Mutational analysis of a nanobody against a sigma-24 helical surface

The site on the target, an ECF-subfamily RNA polymerase sigma-24 subunit from Bacillaceae, poses a problem of mixed chemistry. Its helices display aromatic and aliphatic side chains beside acidic ones, so a binder must cover nonpolar surface while accommodating carboxylates that are costly to remove from water. All structures and binding effects described here come from computation rather than measurement.

Target sequence: MPMEEFDELYFKYSDRIYSYILLMVGDKQIAEDLTQETFVKMFRNREQFQEQSQFSTWLISIARNCTIDYLRKQKPLFLWPFDRLTSITAKDTVEMKVEKNEAVGELYRQISMLKQKYKEVIILRKIQELSIKETADILGWSEGKVKMVTHRAMEKLRLHMKEEVDVHETIR

Starting nanobody sequence: QVQLVESGGGLVRTGGSLRLSCAASGSDLGEYIAKWYRQAPGLQREWIATIVTKDLILYASSVEGRFTGSRENEETVYLYLNNLEPEDTAVYYCEVKIKGQSGSYWGQGTQVTVSS

This is the structural model for those sequences.
Amino acid sequence: MPMEEFDELYFKYSDRIYSYILLMVGDKQIAEDLTQETFVKMFRNREQFQEQSQFSTWLISIARNCTIDYLRKQKPLFLWPFDRLTSITAKDTVEMKVEKNEAVGELYRQISMLKQKYKEVIILRKIQELSIKETADILGWSEGKVKMVTHRAMEKLRLHMKEEVDVHETIR
Amino acid sequence: QVQLVESGGGLVRTGGSLRLSCAASGSDLGEYIAKWYRQAPGLQREWIATIVTKDLILYASSVEGRFTGSRENEETVYLYLNNLEPEDTAVYYCEVKIKGQSGSYWGQGTQVTVSS
Repeated sequence: MPMEEFDELYFKYSDRIYSYILLMVGDKQIAEDLTQETFVKMFRNREQFQEQSQFSTWLISIARNCTIDYLRKQKPLFLWPFDRLTSITAKDTVEMKVEKNEAVGELYRQISMLKQKYKEVIILRKIQELSIKETADILGWSEGKVKMVTHRAMEKLRLHMKEEVDVHETIR
Repeated sequence: QVQLVESGGGLVRTGGSLRLSCAASGSDLGEYIAKWYRQAPGLQREWIATIVTKDLILYASSVEGRFTGSRENEETVYLYLNNLEPEDTAVYYCEVKIKGQSGSYWGQGTQVTVSS
């Protein structure tokens, strides 16, 4: 991978990687740090990309590995749903391009409250719009498991959203 | 148009230090990535560092640990050259690539000479 391609890949994917990580960890500064680590690892491992999968899938895999390693070093309570996204103010969401209005902010808060496996599959399948196959590859699951867990996660999300905000079509 | 001016080069003894700067100015600066290169006489241009943000900086293995990039404001990037050796003698160049534009901007270079 030539050095000139790094600049283009960073410009193309950095916001997407940040958004993925932010939803996983719920902390702006941690998401910034892990995004930077992701691109450092992408650069250092650039010769290992086999081009048998989409680059975006490979990069999200690196981001996931960085994020899971970070979460594993934290106390178990960090992985539980709680109000970490409530520390993300309207000002922060405007600057980050992740949350543009209160309905989107509430959706992200509800996603953050899901158990880890449900949260991950929703983020990959519905927010990042990865295919079932791509999601299965990243998570190390069968495609059948991806379908089943996605369905269950969507049911849990819809139940919680009935009490809080109007849920639009993007959450099916 | 973007204009780049490198500065901070000079003559220094082995083990010495220098700070290079690359000042970028123009009406369309926006989000950009800066890179440092060097070229010794008779050799090809060698990539040294890529400065993406204040906290995301990549280095060539030949200089990692000795050179430090920095980005303290939107208009200037730095390269701190420490523990200089005679083989670090070269003209050092700054390249800037602006998000959304094809191609790059290059400065004229600044000479670094390390005496034994």

Numbering is sequential along each chain and follows no antibody scheme. Initially, binder K35 and K97 form salt bridges with target D7. Binder E31, I33, V52, L56 and K99 together cover target Y10 and F11, while binder W47 and L58 cover target M3, F6, V40 and F43. Each mutant is built on and compared with the working design, the best sequence up to that point.

Predicted binding after I33→T in CDR1 deteriorates. Isoleucine lies against target D7, Y10 and F11, whereas threonine hydrogen-bonds to D7 but leaves Y10. Although binder T53 now reaches Y10, the new contacts apparently do not repay the lost nonpolar coverage.

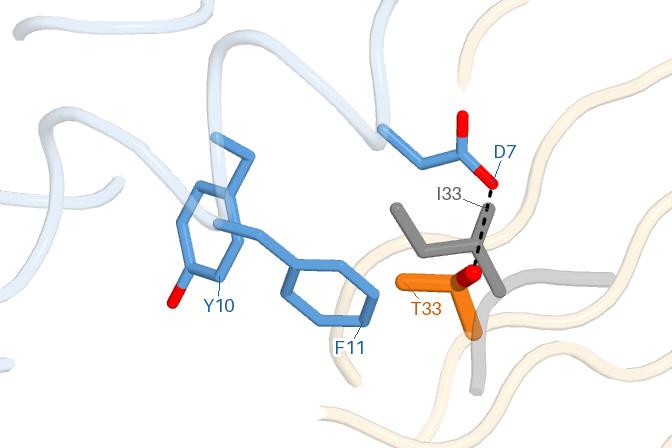
Binder I33→T beside target D7, Y10 and F11, with the old side chain gray, the new one orange and target residues blue. Here and below, any dashes link polar atoms that lie close in one sampled model; some don't hold up in repeat predictions, and the text doesn't count them.

For K97→H in CDR3, the computed result is tighter binding. Lysine contacts only target D7. Histidine gives up that salt bridge but hydrogen-bonds to both D7 and E8 and rests against F11. A polar ring plausibly suits this junction of acidic and aromatic residues, and H97 enters the working design.

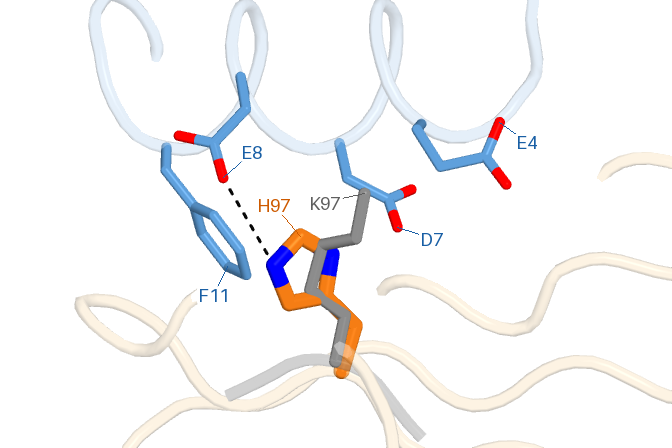
Binder K97→H with target E4, D7, E8 and F11.

For the mutant combining D55→K in CDR2 and G103→P in CDR3, modelled binding strength grows. Aspartate only grazes target Q36, while lysine forms a salt bridge with target D33. Position 103 makes no lasting contact before or after. Charge complementarity is a reasonable explanation, but neither mutation is tested alone. Both are carried forward.

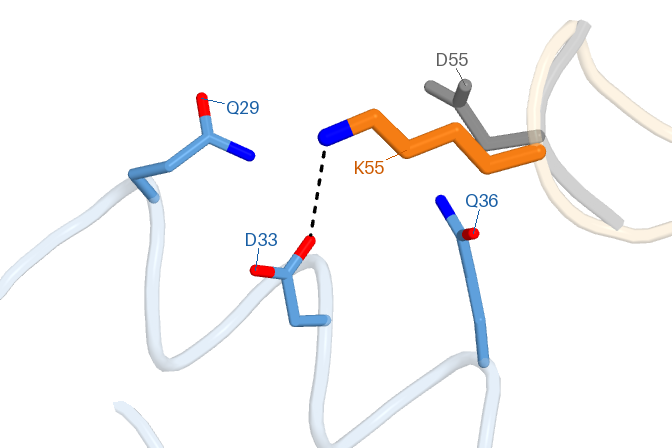
Binder D55→K with target Q29, D33 and Q36.

Following T50→I and L56→N in CDR2, predicted affinity decreases relative to the working design. Binder I50 turns a marginal contact into packing against target M3 and F43, while N56 keeps target Q36 but loses Y10. Uncovering the tyrosine may outweigh the gain, although the two effects are not separated.

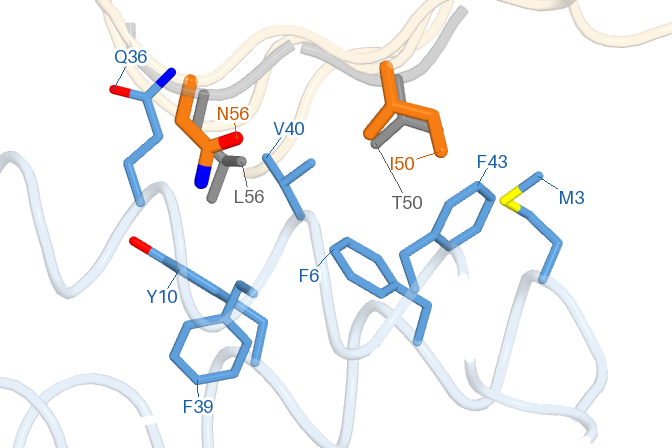
Binder L56→N and T50→I with target M3, F6, Y10, Q36, F39, V40 and F43.

Carrying L58→W in CDR2, the nanobody is expected to bind more weakly than the working design. Leucine meets target F6, V40 and F43. Tryptophan loses V40, and binder framework residue W47 loses F43, suggesting that the larger ring fits poorly and disturbs its neighbour.

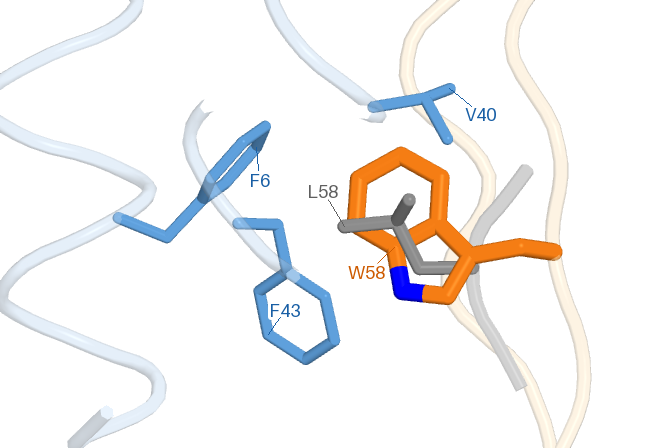
Binder L58→W with target F6, V40 and F43.

Once I33→L is introduced, the nanobody becomes a weaker binder in the model. Both isomers touch target D7, Y10 and F11, so the contacts do not explain the decline. The particular shape of isoleucine may matter.

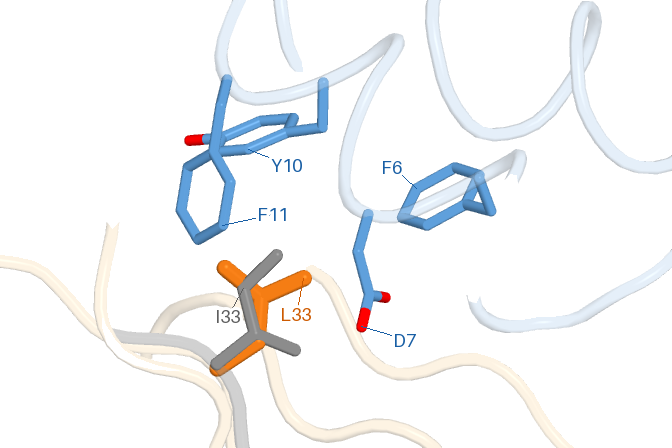
Binder I33→L with target F6, D7, Y10 and F11.

Predicted binding after E31→I and K35→P in CDR1, together with L56→T, deteriorates sharply. Beforehand, binder E31 contacts target F11, K35 engages M3 and D7, and L56 covers Y10 and Q36. The mutant cannot be placed reliably on the target, so its contacts are unknown. Proline removes a charge partner for D7 and could distort the backbone, but any of the three mutations may contribute.

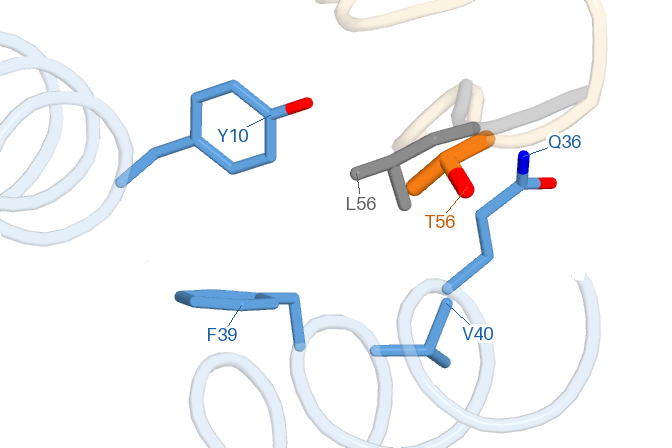
Binder L56→T, overlaid on the earlier design's pose, with target Y10, Q36, F39 and V40.

For T53→V and K55→F in CDR2 with E95→Q in CDR3, the computed result is weaker binding. Phenylalanine forfeits the salt bridge to target D33 and merely brushes Q36. Position 53 stays peripheral, and position 95 has no stable contact in either form. Binder I33 also loses target Y10, while P103 gains target E4. The lost charge pair and tyrosine contact are both plausible causes.

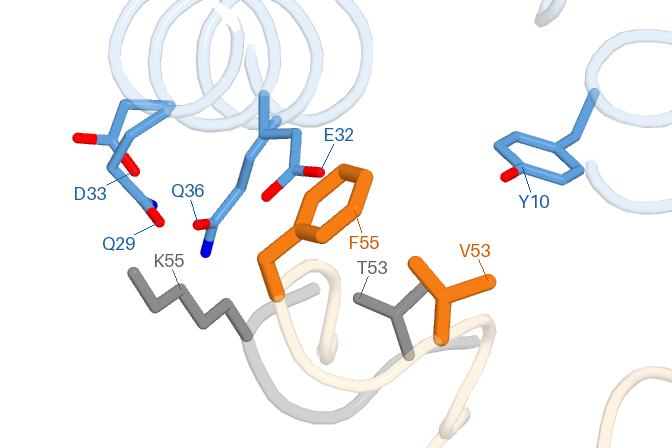
Binder K55→F and T53→V with target Y10, Q29, E32, D33 and Q36.

For the I33→V, L56→F and L58→E mutant, modelled binding strength shrinks. Binder V33 and F56 both lose target Y10, although F56 adds F6, F39 and V40. Binder E58 gains a salt bridge to target R44 but relinquishes F6 and V40. The new interactions seem insufficient to replace the original aliphatic packing.

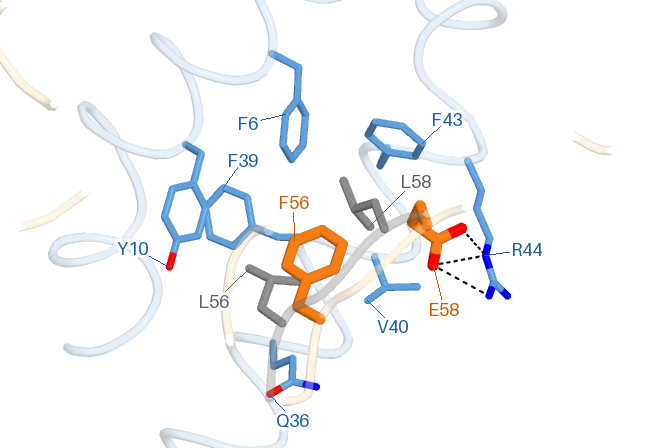
Binder L56→F and L58→E with target F6, Y10, Q36, F39, V40, F43 and R44.

Following L56→I, predicted affinity decreases relative to the working design. Like asparagine at this position, isoleucine retains target Q36 and loses Y10. Because hydrophobicity hardly changes, the result suggests that leucine's branching, farther from the backbone, helps it reach the ring.

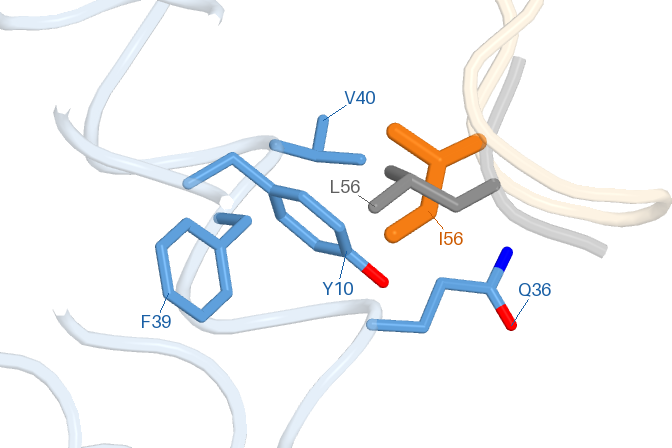
Binder L56→I with target Y10, Q36, F39 and V40.

Carrying K35→A and L58→K, the nanobody is expected to bind far more weakly than the working design. Alanine loses target M3 and the salt bridge to D7, and binder K58 keeps only F43 of leucine's partners. Binder W47 also loses F43, and L56 trades target Q36 for V40. Removing a charge pair while placing a charge on nonpolar surface probably compounds the damage.

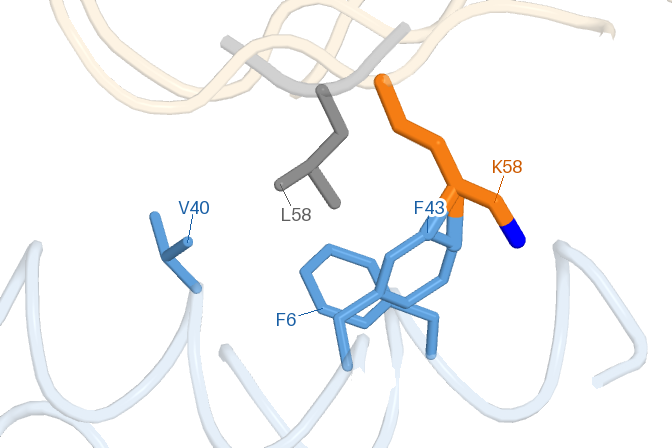
Binder L58→K with target F6, V40 and F43.

Once L58→G and the CDR3 mutation K99→Y are introduced, the nanobody becomes a much weaker binder in the model. Glycine removes the side chain that covers target F6, V40 and F43, and tyrosine replaces a lysine lying against target F11. No dependable bound arrangement emerges, so lost hydrophobic packing is only a possible cause.

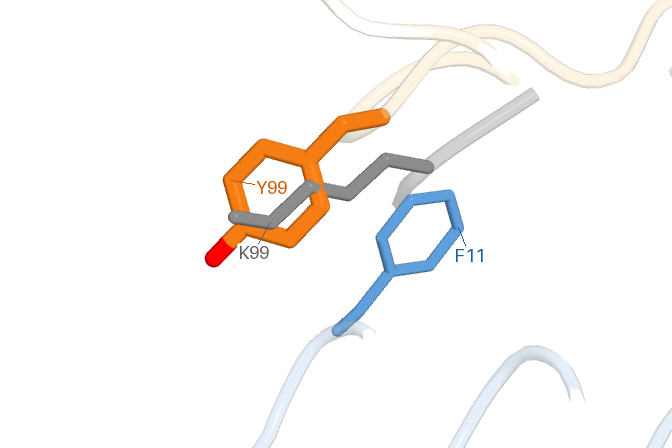
Binder K99→Y with target F11.

Predicted binding after K35→H improves. Histidine preserves contact with target M3 and replaces the salt bridge to D7 with a hydrogen bond and direct packing. A compact polar ring may satisfy this carboxylate at a lower desolvation cost than lysine. H35 joins K55, H97 and P103 in the working design.

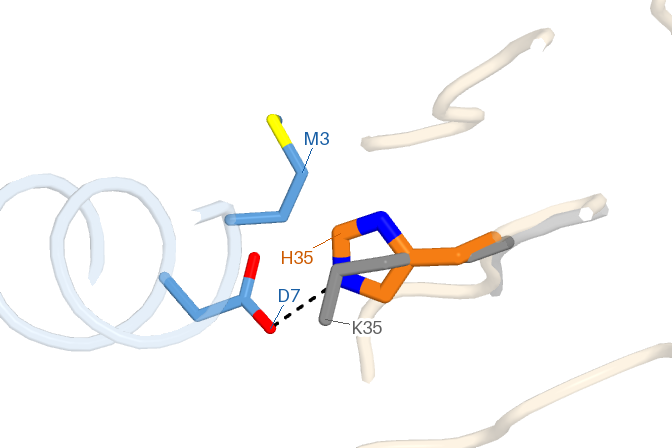
Binder K35→H with target M3 and D7.

For S102→P in CDR3, the computed result is essentially unaltered binding. Neither residue holds a contact with the target, and new packing of binder P103 against target E4 brings no evident benefit. Serine is retained.

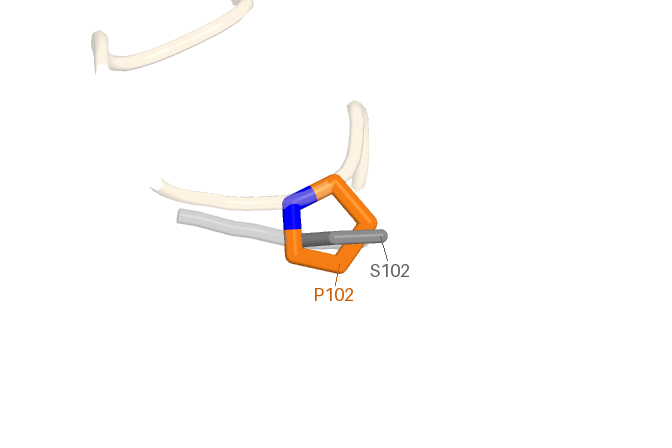
Binder S102→P, with no target residue near enough to draw.

For the H97→L mutant, modelled binding strength shrinks. Leucine still touches target D7 and F11 but loses E8 and the hydrogen bonds to both acids. A new salt bridge from binder K99 to target D15 apparently does not compensate.

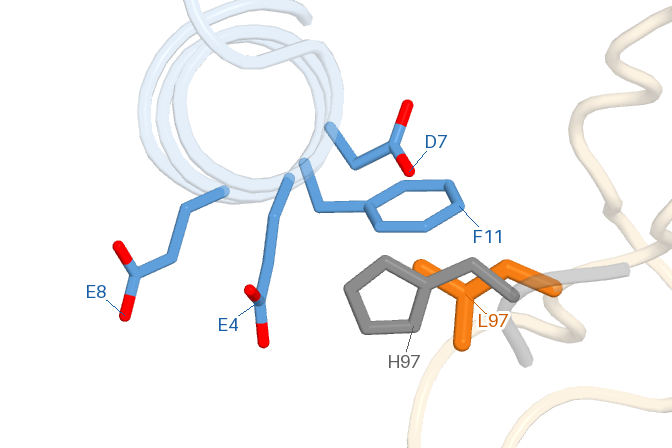
Binder H97→L with target E4, D7, E8 and F11.

Following T53→K in CDR2 with H97→V and I98→V in CDR3, predicted affinity increases relative to the working design. Binder T53 only skims target Y10, whereas K53 lies against Q36. Binder V97 loses histidine's hydrogen bonds and touches only target D7, and position 98 remains at the fringe of F11. Elsewhere, binder I33 and L56 gain target F6, and K55 adds packing against D33. These distributed gains may offset the losses at position 97, but no single mutation can be credited. All three are kept.

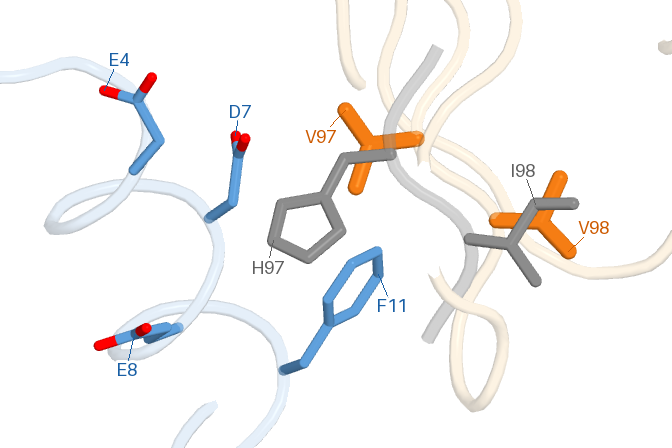
Binder H97→V and I98→V with target E4, D7, E8 and F11.

This last mutant is the best design overall and is predicted to bind far better than the starting nanobody, with a confidently modelled interface. It carries K35→H, T53→K, D55→K, K97→V, I98→V and G103→P.

Final sequence: QVQLVESGGGLVRTGGSLRLSCAASGSDLGEYIAHWYRQAPGLQREWIATIVKKKLILYASSVEGRFTGSRENEETVYLYLNNLEPEDTAVYYCEVVVKGQSPSYWGQGTQVTVSS

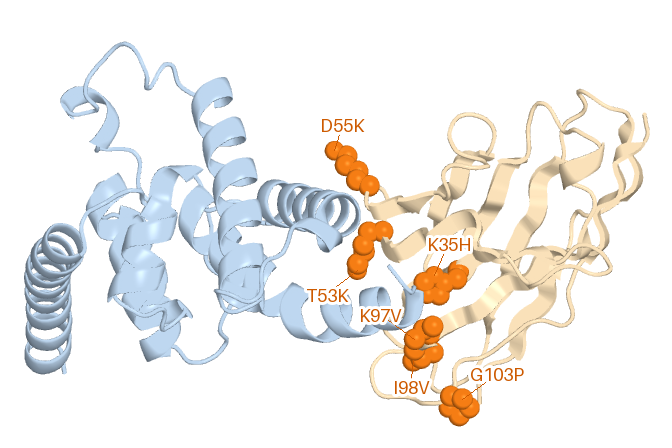
The final complex, with the target pale blue, the binder pale orange and side chains that differ from the start as orange spheres.

The predictions favor a closely fitted aliphatic core: binder I33 against target F6, Y10 and F11, L56 against Y10 and its neighbours, and L58 against F6, V40 and F43, flanked by binder W47 and V52. Target D7 is better served by histidine than lysine at binder position 35. At the rim, the best design pairs binder K55 and K99 with target D33 and D15 and sets K53 against target Q36. At binder position 97, histidine outperforms lysine and leucine in direct comparisons, while valine is supported only alongside K53 and V98. The changes to avoid are those that reshape the core, even by swapping leucine and isoleucine, withdraw packing from target Y10, or put tryptophan at position 58. Charge or glycine at 58 and alanine or proline at 35 are also disfavored, although that evidence comes only from combined mutations.